# Reading the interface of a minibinder against DinB

The target is the damage-inducible protein DinB from Pseudomonadota, possibly a single domain of it: MTPQTAIRMADYNSQMNRRLYQAAARLPPEKQHQECGAFFGSLFKTMMHIAVGDTIWLHRFAQHPDALSLREEMEVFAKPRTLDQQLFDTLAELDPYRRKLDLIIIAWAATLTPEQLGQTLRYNNMAGQSMEKDVALLVTHFFNHQTHHRGQASTLLYQAGVDIGVTDLMALVS

The starting design is a 77-residue minibinder: MRKQYIFIPLNPKLPDMYLRKDPDGKYAVVYRGQVLARLEDKEEAKEALKALVNFLLKHLGEKPAEYYEDKIVEVDR

Predicted complex (target, then binder):
Amino acid sequence: MTPQTAIRMADYNSQMNRRLYQAAARLPPEKQHQECGAFFGSLFKTMMHIAVGDTIWLHRFAQHPDALSLREEMEVFAKPRTLDQQLFDTLAELDPYRRKLDLIIIAWAATLTPEQLGQTLRYNNMAGQSMEKDVALLVTHFFNHQTHHRGQASTLLYQAGVDIGVTDLMALVS
Amino acid sequence: MRKQYIFIPLNPKLPDMYLRKDPDGKYAVVYRGQVLARLEDKEEAKEALKALVNFLLKHLGEKPAEYYEDKIVEVDR
């Protein structure tokens, strides 16, 4: 993970989230919330988990001493207690939250330096255990986690008759 | 020969940050020669630029920017 790759991944994820939310909005709310046997059950719960996961990780990154701007931006965000926490009931409420997260992630990625990526971060996991991991690995995980669950969401959309188009990283970023 | 929109140092302390209209019709927010974000809608791209400028100025320890939002310069290349 390099500063340049982090910037590219933030832009890629923002563009893909816009496609995902536009595609989901083409389904009636019943289809958005339908239990489909996916890991998080429904399309909506899968999309919610991505946003919850990002919120949790951004709060953890905000604890880094050099992340003062991120810490301030994250002050207005909830601190989710569980990975399956439901912050909102509708796609219309979740969409502006997702857009706000994406702008913060883009801005935060633009502030990362080789020095910061070479450091470690201490945080507590969801079980309350103290962890210390390389920042470069955690930033890699952050973007990988989004892509993983977005793959689950795109499969559910495809099964419901909606195609989100080309997902190739090289097609979306320079 | 190619035309691009070049805006807008929003603050003299970020003179290398601007909005660029690409040939595919999308708007790129550029900082230090690197694309930070690409958006389809011009007004959304302007709002993204404002939010990113404010975040980056704060990160640099600078005061909030006075914006030069309506200055669009076409550059002949």

The site on the target is mostly helical. It includes the nonpolar Ile7, Leu103, Ile106, Ala107 and Ala110, along with the polar or charged Asp11, Gln15, Ser69, Glu72, Glu73, Arg99 and Thr111. The binder faces it chiefly with its fourth strand and first helix.

All structures and changes in binding here are a computer model's predictions, with nothing measured. Each step makes one substitution in the template, meaning the best design so far.

## 1. Lysine 58 to arginine

What happens when one positive side chain replaces another on the binder's helix?

The variant scores level with the template, so lysine stays. Lys58 lies against target Ser69 and Glu72 and forms a salt bridge with Glu72. Arginine gives up those contacts and pairs with target Glu73 instead. Trading one acidic partner for another appears to be an even exchange.

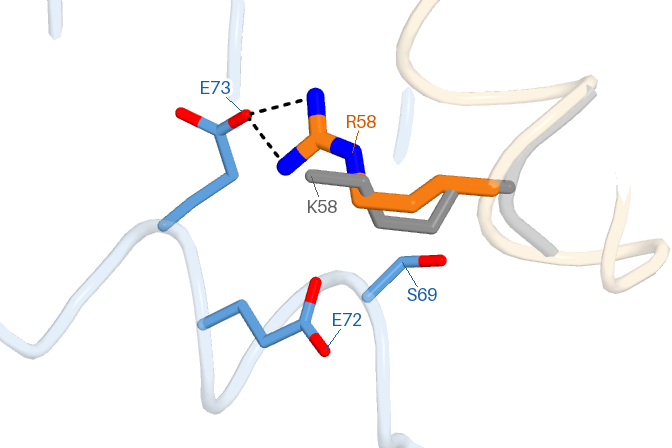
Lysine 58 to arginine beside Ser69, Glu72 and Glu73, with the old side chain gray, the new one orange and target residues blue. In every panel, a dashed line is a polar contact in that particular model; only those that persist from model to model count as bonds in the text.

## 2. Lysine 26 to arginine

How does the same substitution fare on the binder's third strand?

It makes no appreciable difference, and the template is unchanged. Lys26 only grazes target Gln15, whereas arginine hydrogen-bonds to it. Binder Arg38 also gains a salt bridge with target Asp11. Such polar contacts may earn little because they compete with water.

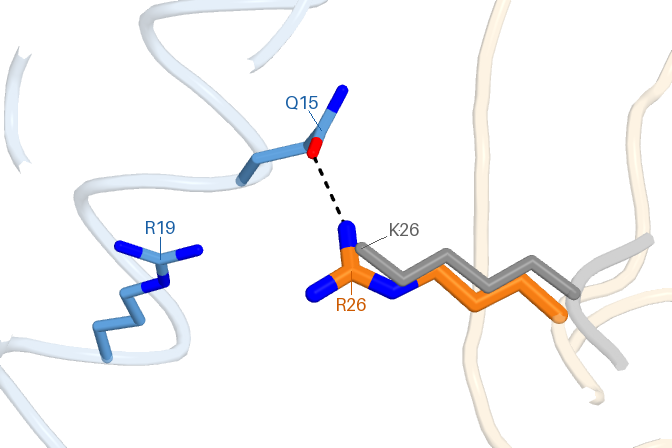
Lysine 26 to arginine, shown with target Gln15 and Arg19.

## 3. Histidine 59 to methionine

Can a flexible, nonpolar chain stand in for this ring on the binder's helix?

The result scores far below the template and is dropped. His59 rests against target Thr111, and its backbone hydrogen-bonds to target Ser69. With methionine, the model cannot place the binder reliably. The ring's shape or polarity may matter, but there are no dependable new contacts to confirm this.

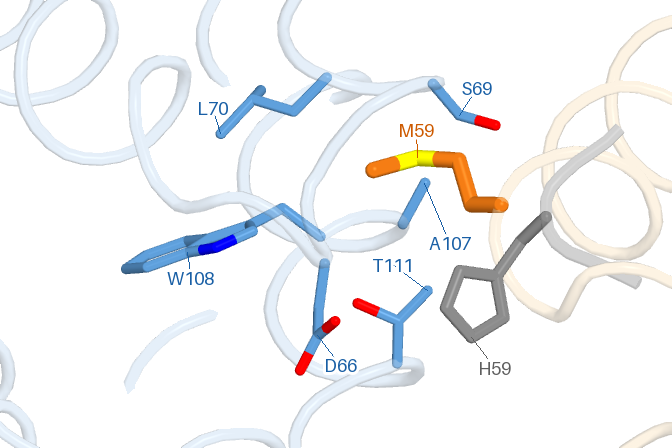
Histidine 59 to methionine, with target Asp66, Ser69, Leu70, Ala107, Trp108 and Thr111.

## 4. Glutamate 44 to arginine

What does reversing a charge on the binder's helix do?

It puts the design far below the template, so glutamate remains. Glu44 forms a salt bridge with target Arg99, and the arginine variant has no trustworthy binding arrangement. The likely cause is that an attraction has become a repulsion between two positive groups.

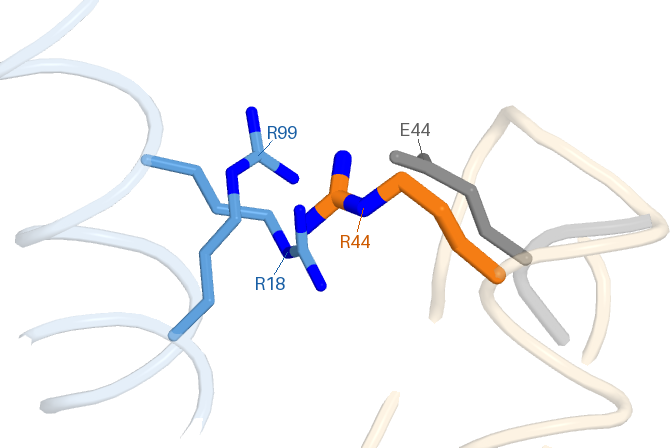
Glutamate 44 to arginine near target Arg18 and Arg99, with the variant laid onto the earlier design's pose.

## 5. Leucine 52 to isoleucine

Does moving a branch within a hydrophobic side chain matter?

Here it does: the variant scores above the template and takes its place. From the binder's helix, both residues touch target Ile106 and Ala107, so the contacts alone do not explain the gain. Isoleucine branches closer to the backbone and may fit this nonpolar surface more snugly.

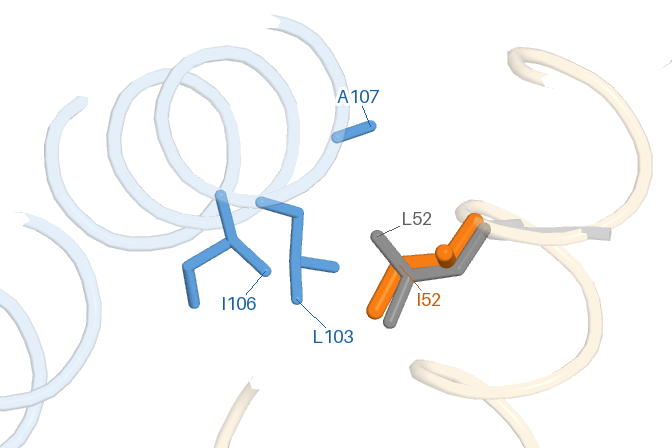
Leucine 52 to isoleucine, facing target Leu103, Ile106 and Ala107.

## 6. Leucine 36 to tyrosine

How does an aromatic ring fare at this spot on the binder's fourth strand?

Tyrosine scores below the template and is discarded. Like leucine, it meets target Ile7 and Ala110. Elsewhere, binder Ala51 gains contact with target Leu103, and binder Leu56 with target Ala110. Despite these additions, a larger side chain with a polar tip seems less suited to this patch.

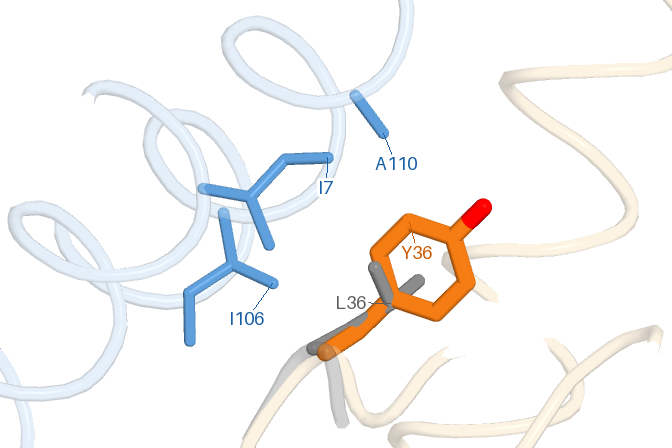
Leucine 36 to tyrosine, with target Ile7, Ile106 and Ala110.

## 7. Leucine 36 to isoleucine

What if the same position keeps its size and changes only its shape?

The two designs score about even, and leucine stays. Isoleucine still touches target Ile7 but exchanges target Ala110 for Ile106. One nonpolar contact replaces another, apparently at little cost in this template.

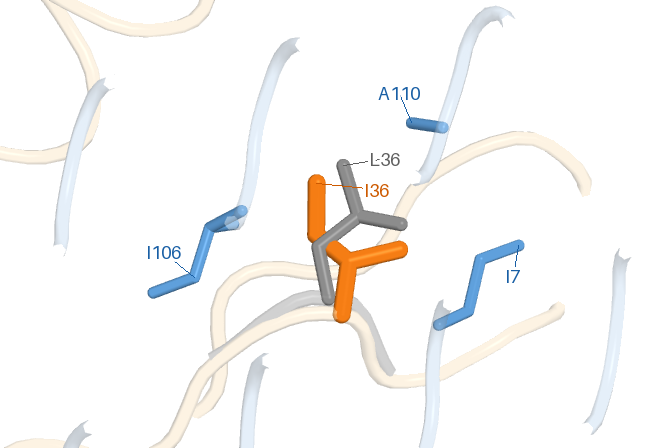
Leucine 36 to isoleucine among target Ile7, Ile106 and Ala110.

## 8. Leucine 39 to tryptophan

What comes of placing a large ring farther along the fourth strand?

The design scores much the same as the template, which is retained. Leu39 has no consistent contact with the target, while tryptophan reaches target Ile106. Binder Ala37 also comes against target Asp11. Touching more of the target does not by itself improve predicted binding.

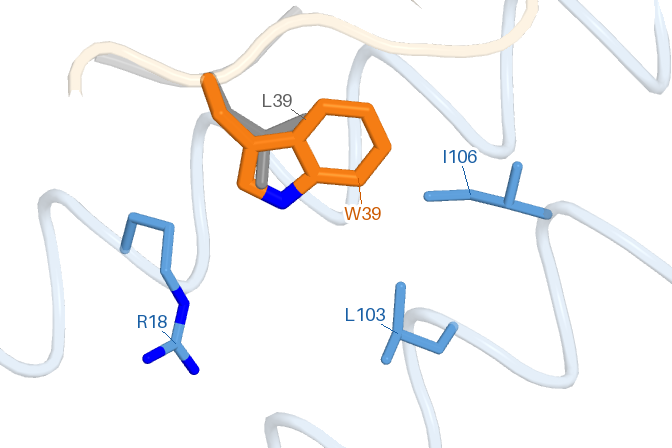
Leucine 39 to tryptophan, shown with target Arg18, Leu103 and Ile106.

## 9. Lysine 58 to arginine

How does this substitution fare now that the binder carries Ile52?

This time it scores above the template, and Arg58 is carried forward. In this background, lysine already lies against target Ser69 and Glu72 and forms salt bridges with both Glu72 and Glu73. Arginine keeps all of these, unlike in step 1. Its broad charged group may engage the two glutamates better, though the unchanged partners leave that uncertain.

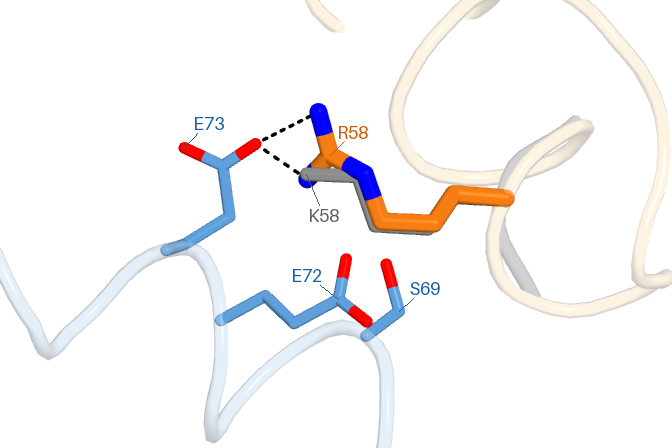
Lysine 58 to arginine in the Ile52 background, with target Ser69, Glu72 and Glu73.

## 10. Methionine 17 to leucine

What is the effect of a conservative substitution on the binder's second strand?

Leucine scores below the template, so methionine is kept. Neither residue makes lasting contact with the target, and the interface offers no explanation. A branched side chain might sit less comfortably within the binder's own fold.

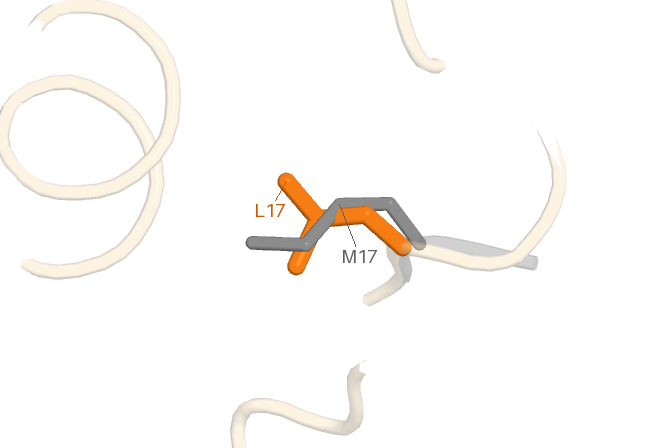
Methionine 17 to leucine, with no target residue close enough to draw.

## 11. Alanine 28 to serine

Does adding a hydroxyl group on the binder's third strand change anything?

It drops the design below the template and is not adopted. Neither alanine nor serine engages the target, but nearby binder Lys26 loses a hydrogen bond to target Gln15 that it makes in the current template. The hydroxyl may disturb the strand's local packing, although the lost bond need not be the cause.

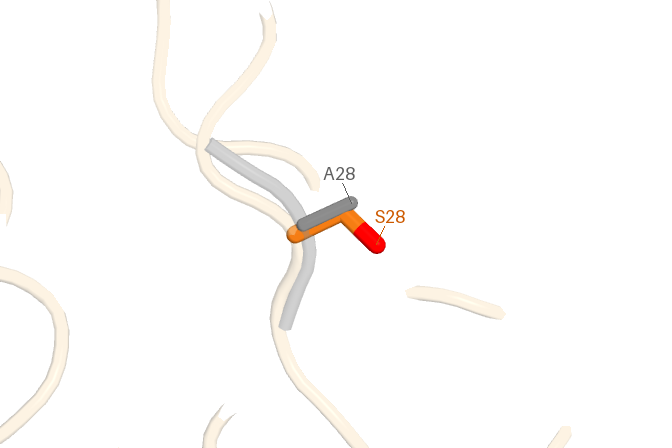
Alanine 28 to serine, with no target residue within drawing range.

## 12. Leucine 56 to phenylalanine

What follows from enlarging this hydrophobic residue on the binder's helix?

The variant scores below the template, and leucine remains. Leu56 only brushes target Ala107, Ala110 and Thr111, while phenylalanine presses against Ala110 and Thr111. Closer contact is evidently no guarantee of a better fit, and the rigid ring may crowd this surface.

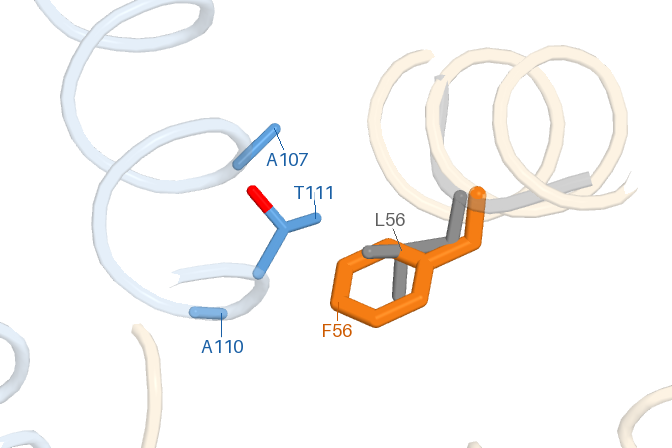
Phenylalanine in place of leucine 56, with target Ala107, Ala110 and Thr111.

## 13. Histidine 59 to phenylalanine

How does a nonpolar ring compare with histidine?

Phenylalanine scores below the template and is set aside. Both rings touch target Thr111, but the variant loses a backbone hydrogen bond between binder Phe55 and target Ser69. Together with the methionine result, this suggests that histidine's compact, polar ring suits the position better than a purely hydrophobic group.

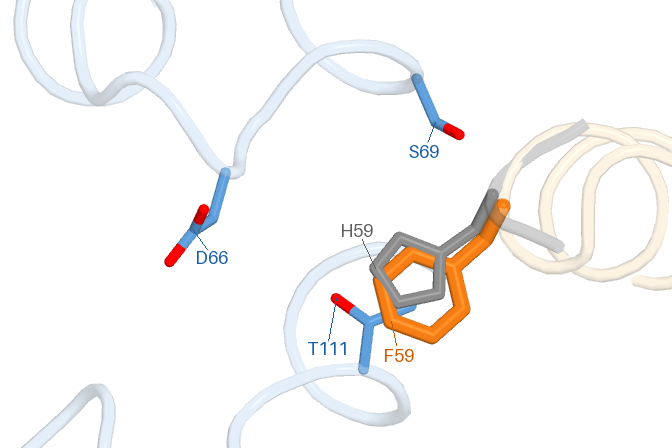
Histidine 59 to phenylalanine near target Asp66, Ser69 and Thr111.

## 14. Arginine 58 to tyrosine

Can an uncharged aromatic residue take over at this position?

The substitution scores below the template, so arginine holds its place. Tyrosine keeps contact with target Ser69 and Glu72 and adds target Leu68, while binder His59 regains its backbone hydrogen bond to Ser69. However, the salt bridges to target Glu72 and Glu73 disappear. Positive charge appears to be worth more here than the added contacts.

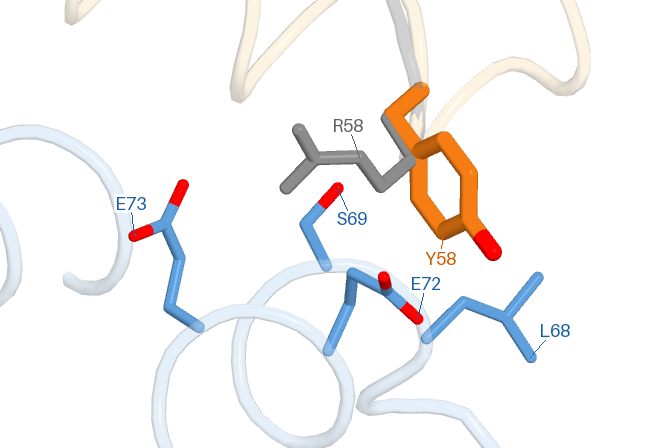
Arginine 58 to tyrosine, with target Leu68, Ser69, Glu72 and Glu73.

## 15. Leucine 36 to isoleucine

What does this exchange do in a binder that now has Arg58?

It scores below the template and is left behind. As in step 7, isoleucine keeps target Ile7 and trades Ala110 for Ile106. Binder Arg38 also gains contact with target Gln15. The contacts do not show why a formerly neutral substitution now costs something, but leucine looks the safer shape.

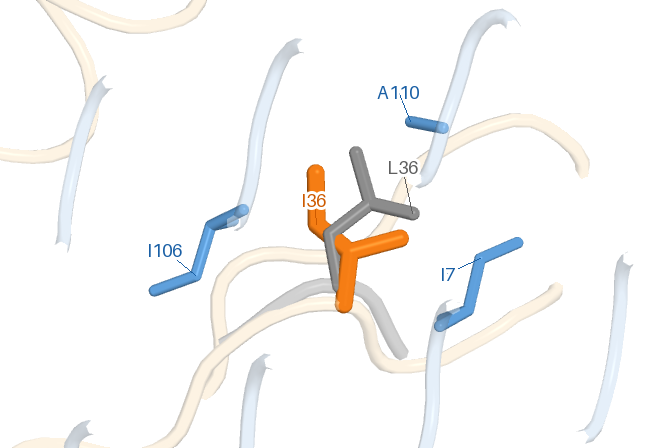
Leucine 36 to isoleucine in the Arg58 background, with target Ile7, Ile106 and Ala110.

## 16. Alanine 51 to lysine

How does a long, charged side chain fare at this point on the binder's helix?

Lysine lands below the template, and alanine stays. Both make only glancing contact with target Leu103, and lysine finds no salt bridge. It may be unfavorable to bring an unpaired charge near a hydrophobic residue, though the contacts do not settle this.

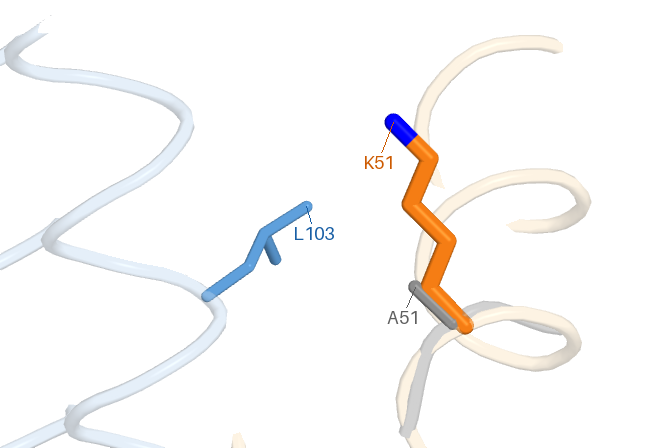
Alanine 51 to lysine beside target Leu103.

## 17. Leucine 36 to lysine

What happens when this strand position is given a positive charge?

The variant scores far below the template and is rejected. Leu36 sits against target Ile7 and Ala110, and with lysine the model finds no convincing way to dock the binder. Those nonpolar partners cannot compensate a charge for the water it loses, which probably explains why lysine fares worse than tyrosine or isoleucine.

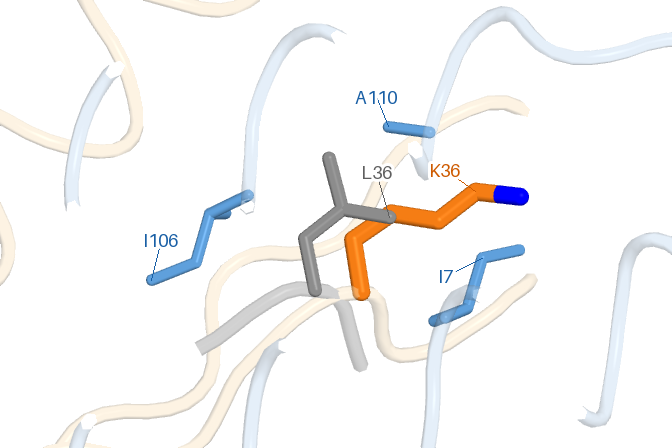
Leucine 36 to lysine, shown with target Ile7, Ile106 and Ala110.

## 18. Aspartate 76 to proline

What does proline do in the loop at the binder's C-terminal end?

It scores above the template and is kept. Neither residue has a regular partner on the target, and binder Lys26 even loses its hydrogen bond to target Gln15, so the contacts do not account for the gain. Proline may stiffen the tail, or removing the negative charge may help.

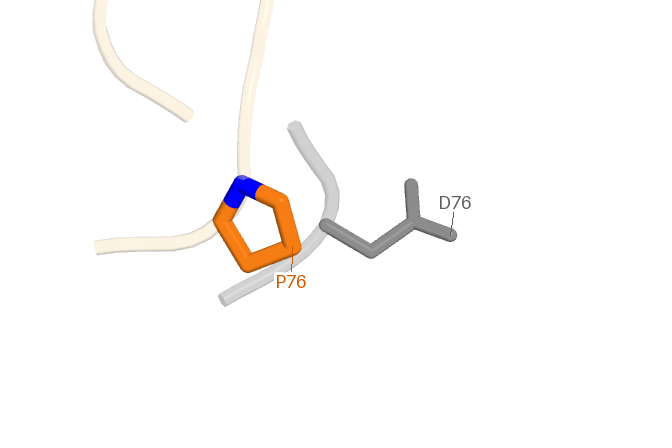
Aspartate 76 to proline, with no target residue near enough to show.

## The resulting design

The best design overall combines leucine 52 to isoleucine, lysine 58 to arginine and aspartate 76 to proline: MRKQYIFIPLNPKLPDMYLRKDPDGKYAVVYRGQVLARLEDKEEAKEALKAIVNFLLRHLGEKPAEYYEDKIVEVPR

It scores far above the starting design, and the model is confident in its predicted interface.

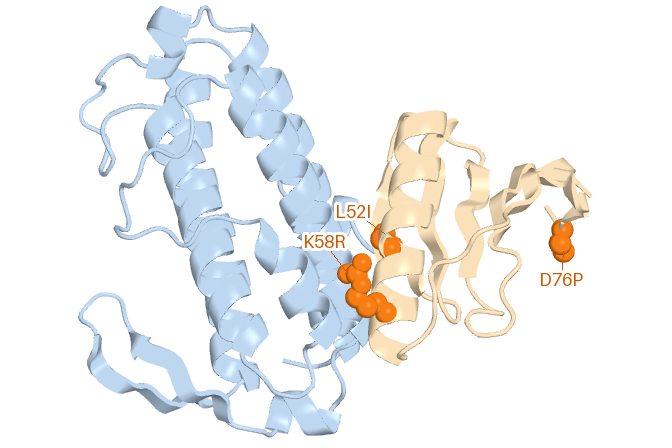
The whole final complex, with the target pale blue, the binder pale orange and side chains that differ from the start as orange spheres.

## What this target wants from a binder

The predictions favor a hydrophobic center of medium-sized side chains: binder Leu36 against target Ile7 and Ala110, and binder Ile52 against target Ile106 and Ala107. Binder Phe55 spans target Ser69, Leu70, Glu73, Ala107, Trp108 and Thr111. Binder Gln34, Ala37 and Ala48 extend the contact surface, and the backbone of Arg38 bonds to target Asp11. These last five binder positions were never varied, so their best side chains are unknown.

Around that center, the predictions favor complementary charges. Binder Glu44 pairs with target Arg18 and Arg99, and binder Arg58 with target Glu72 and Glu73. Histidine is preferred at binder position 59, against target Thr111.

They disfavor aromatic rings at binder positions 36, 56 and 58, positive charge at 36, 44 and 51, and nonpolar replacements at 59. Away from the interface, they favor keeping binder Met17 and Ala28 and placing proline at 76. Throughout, matching shape and charge appears to count for more than adding contacts.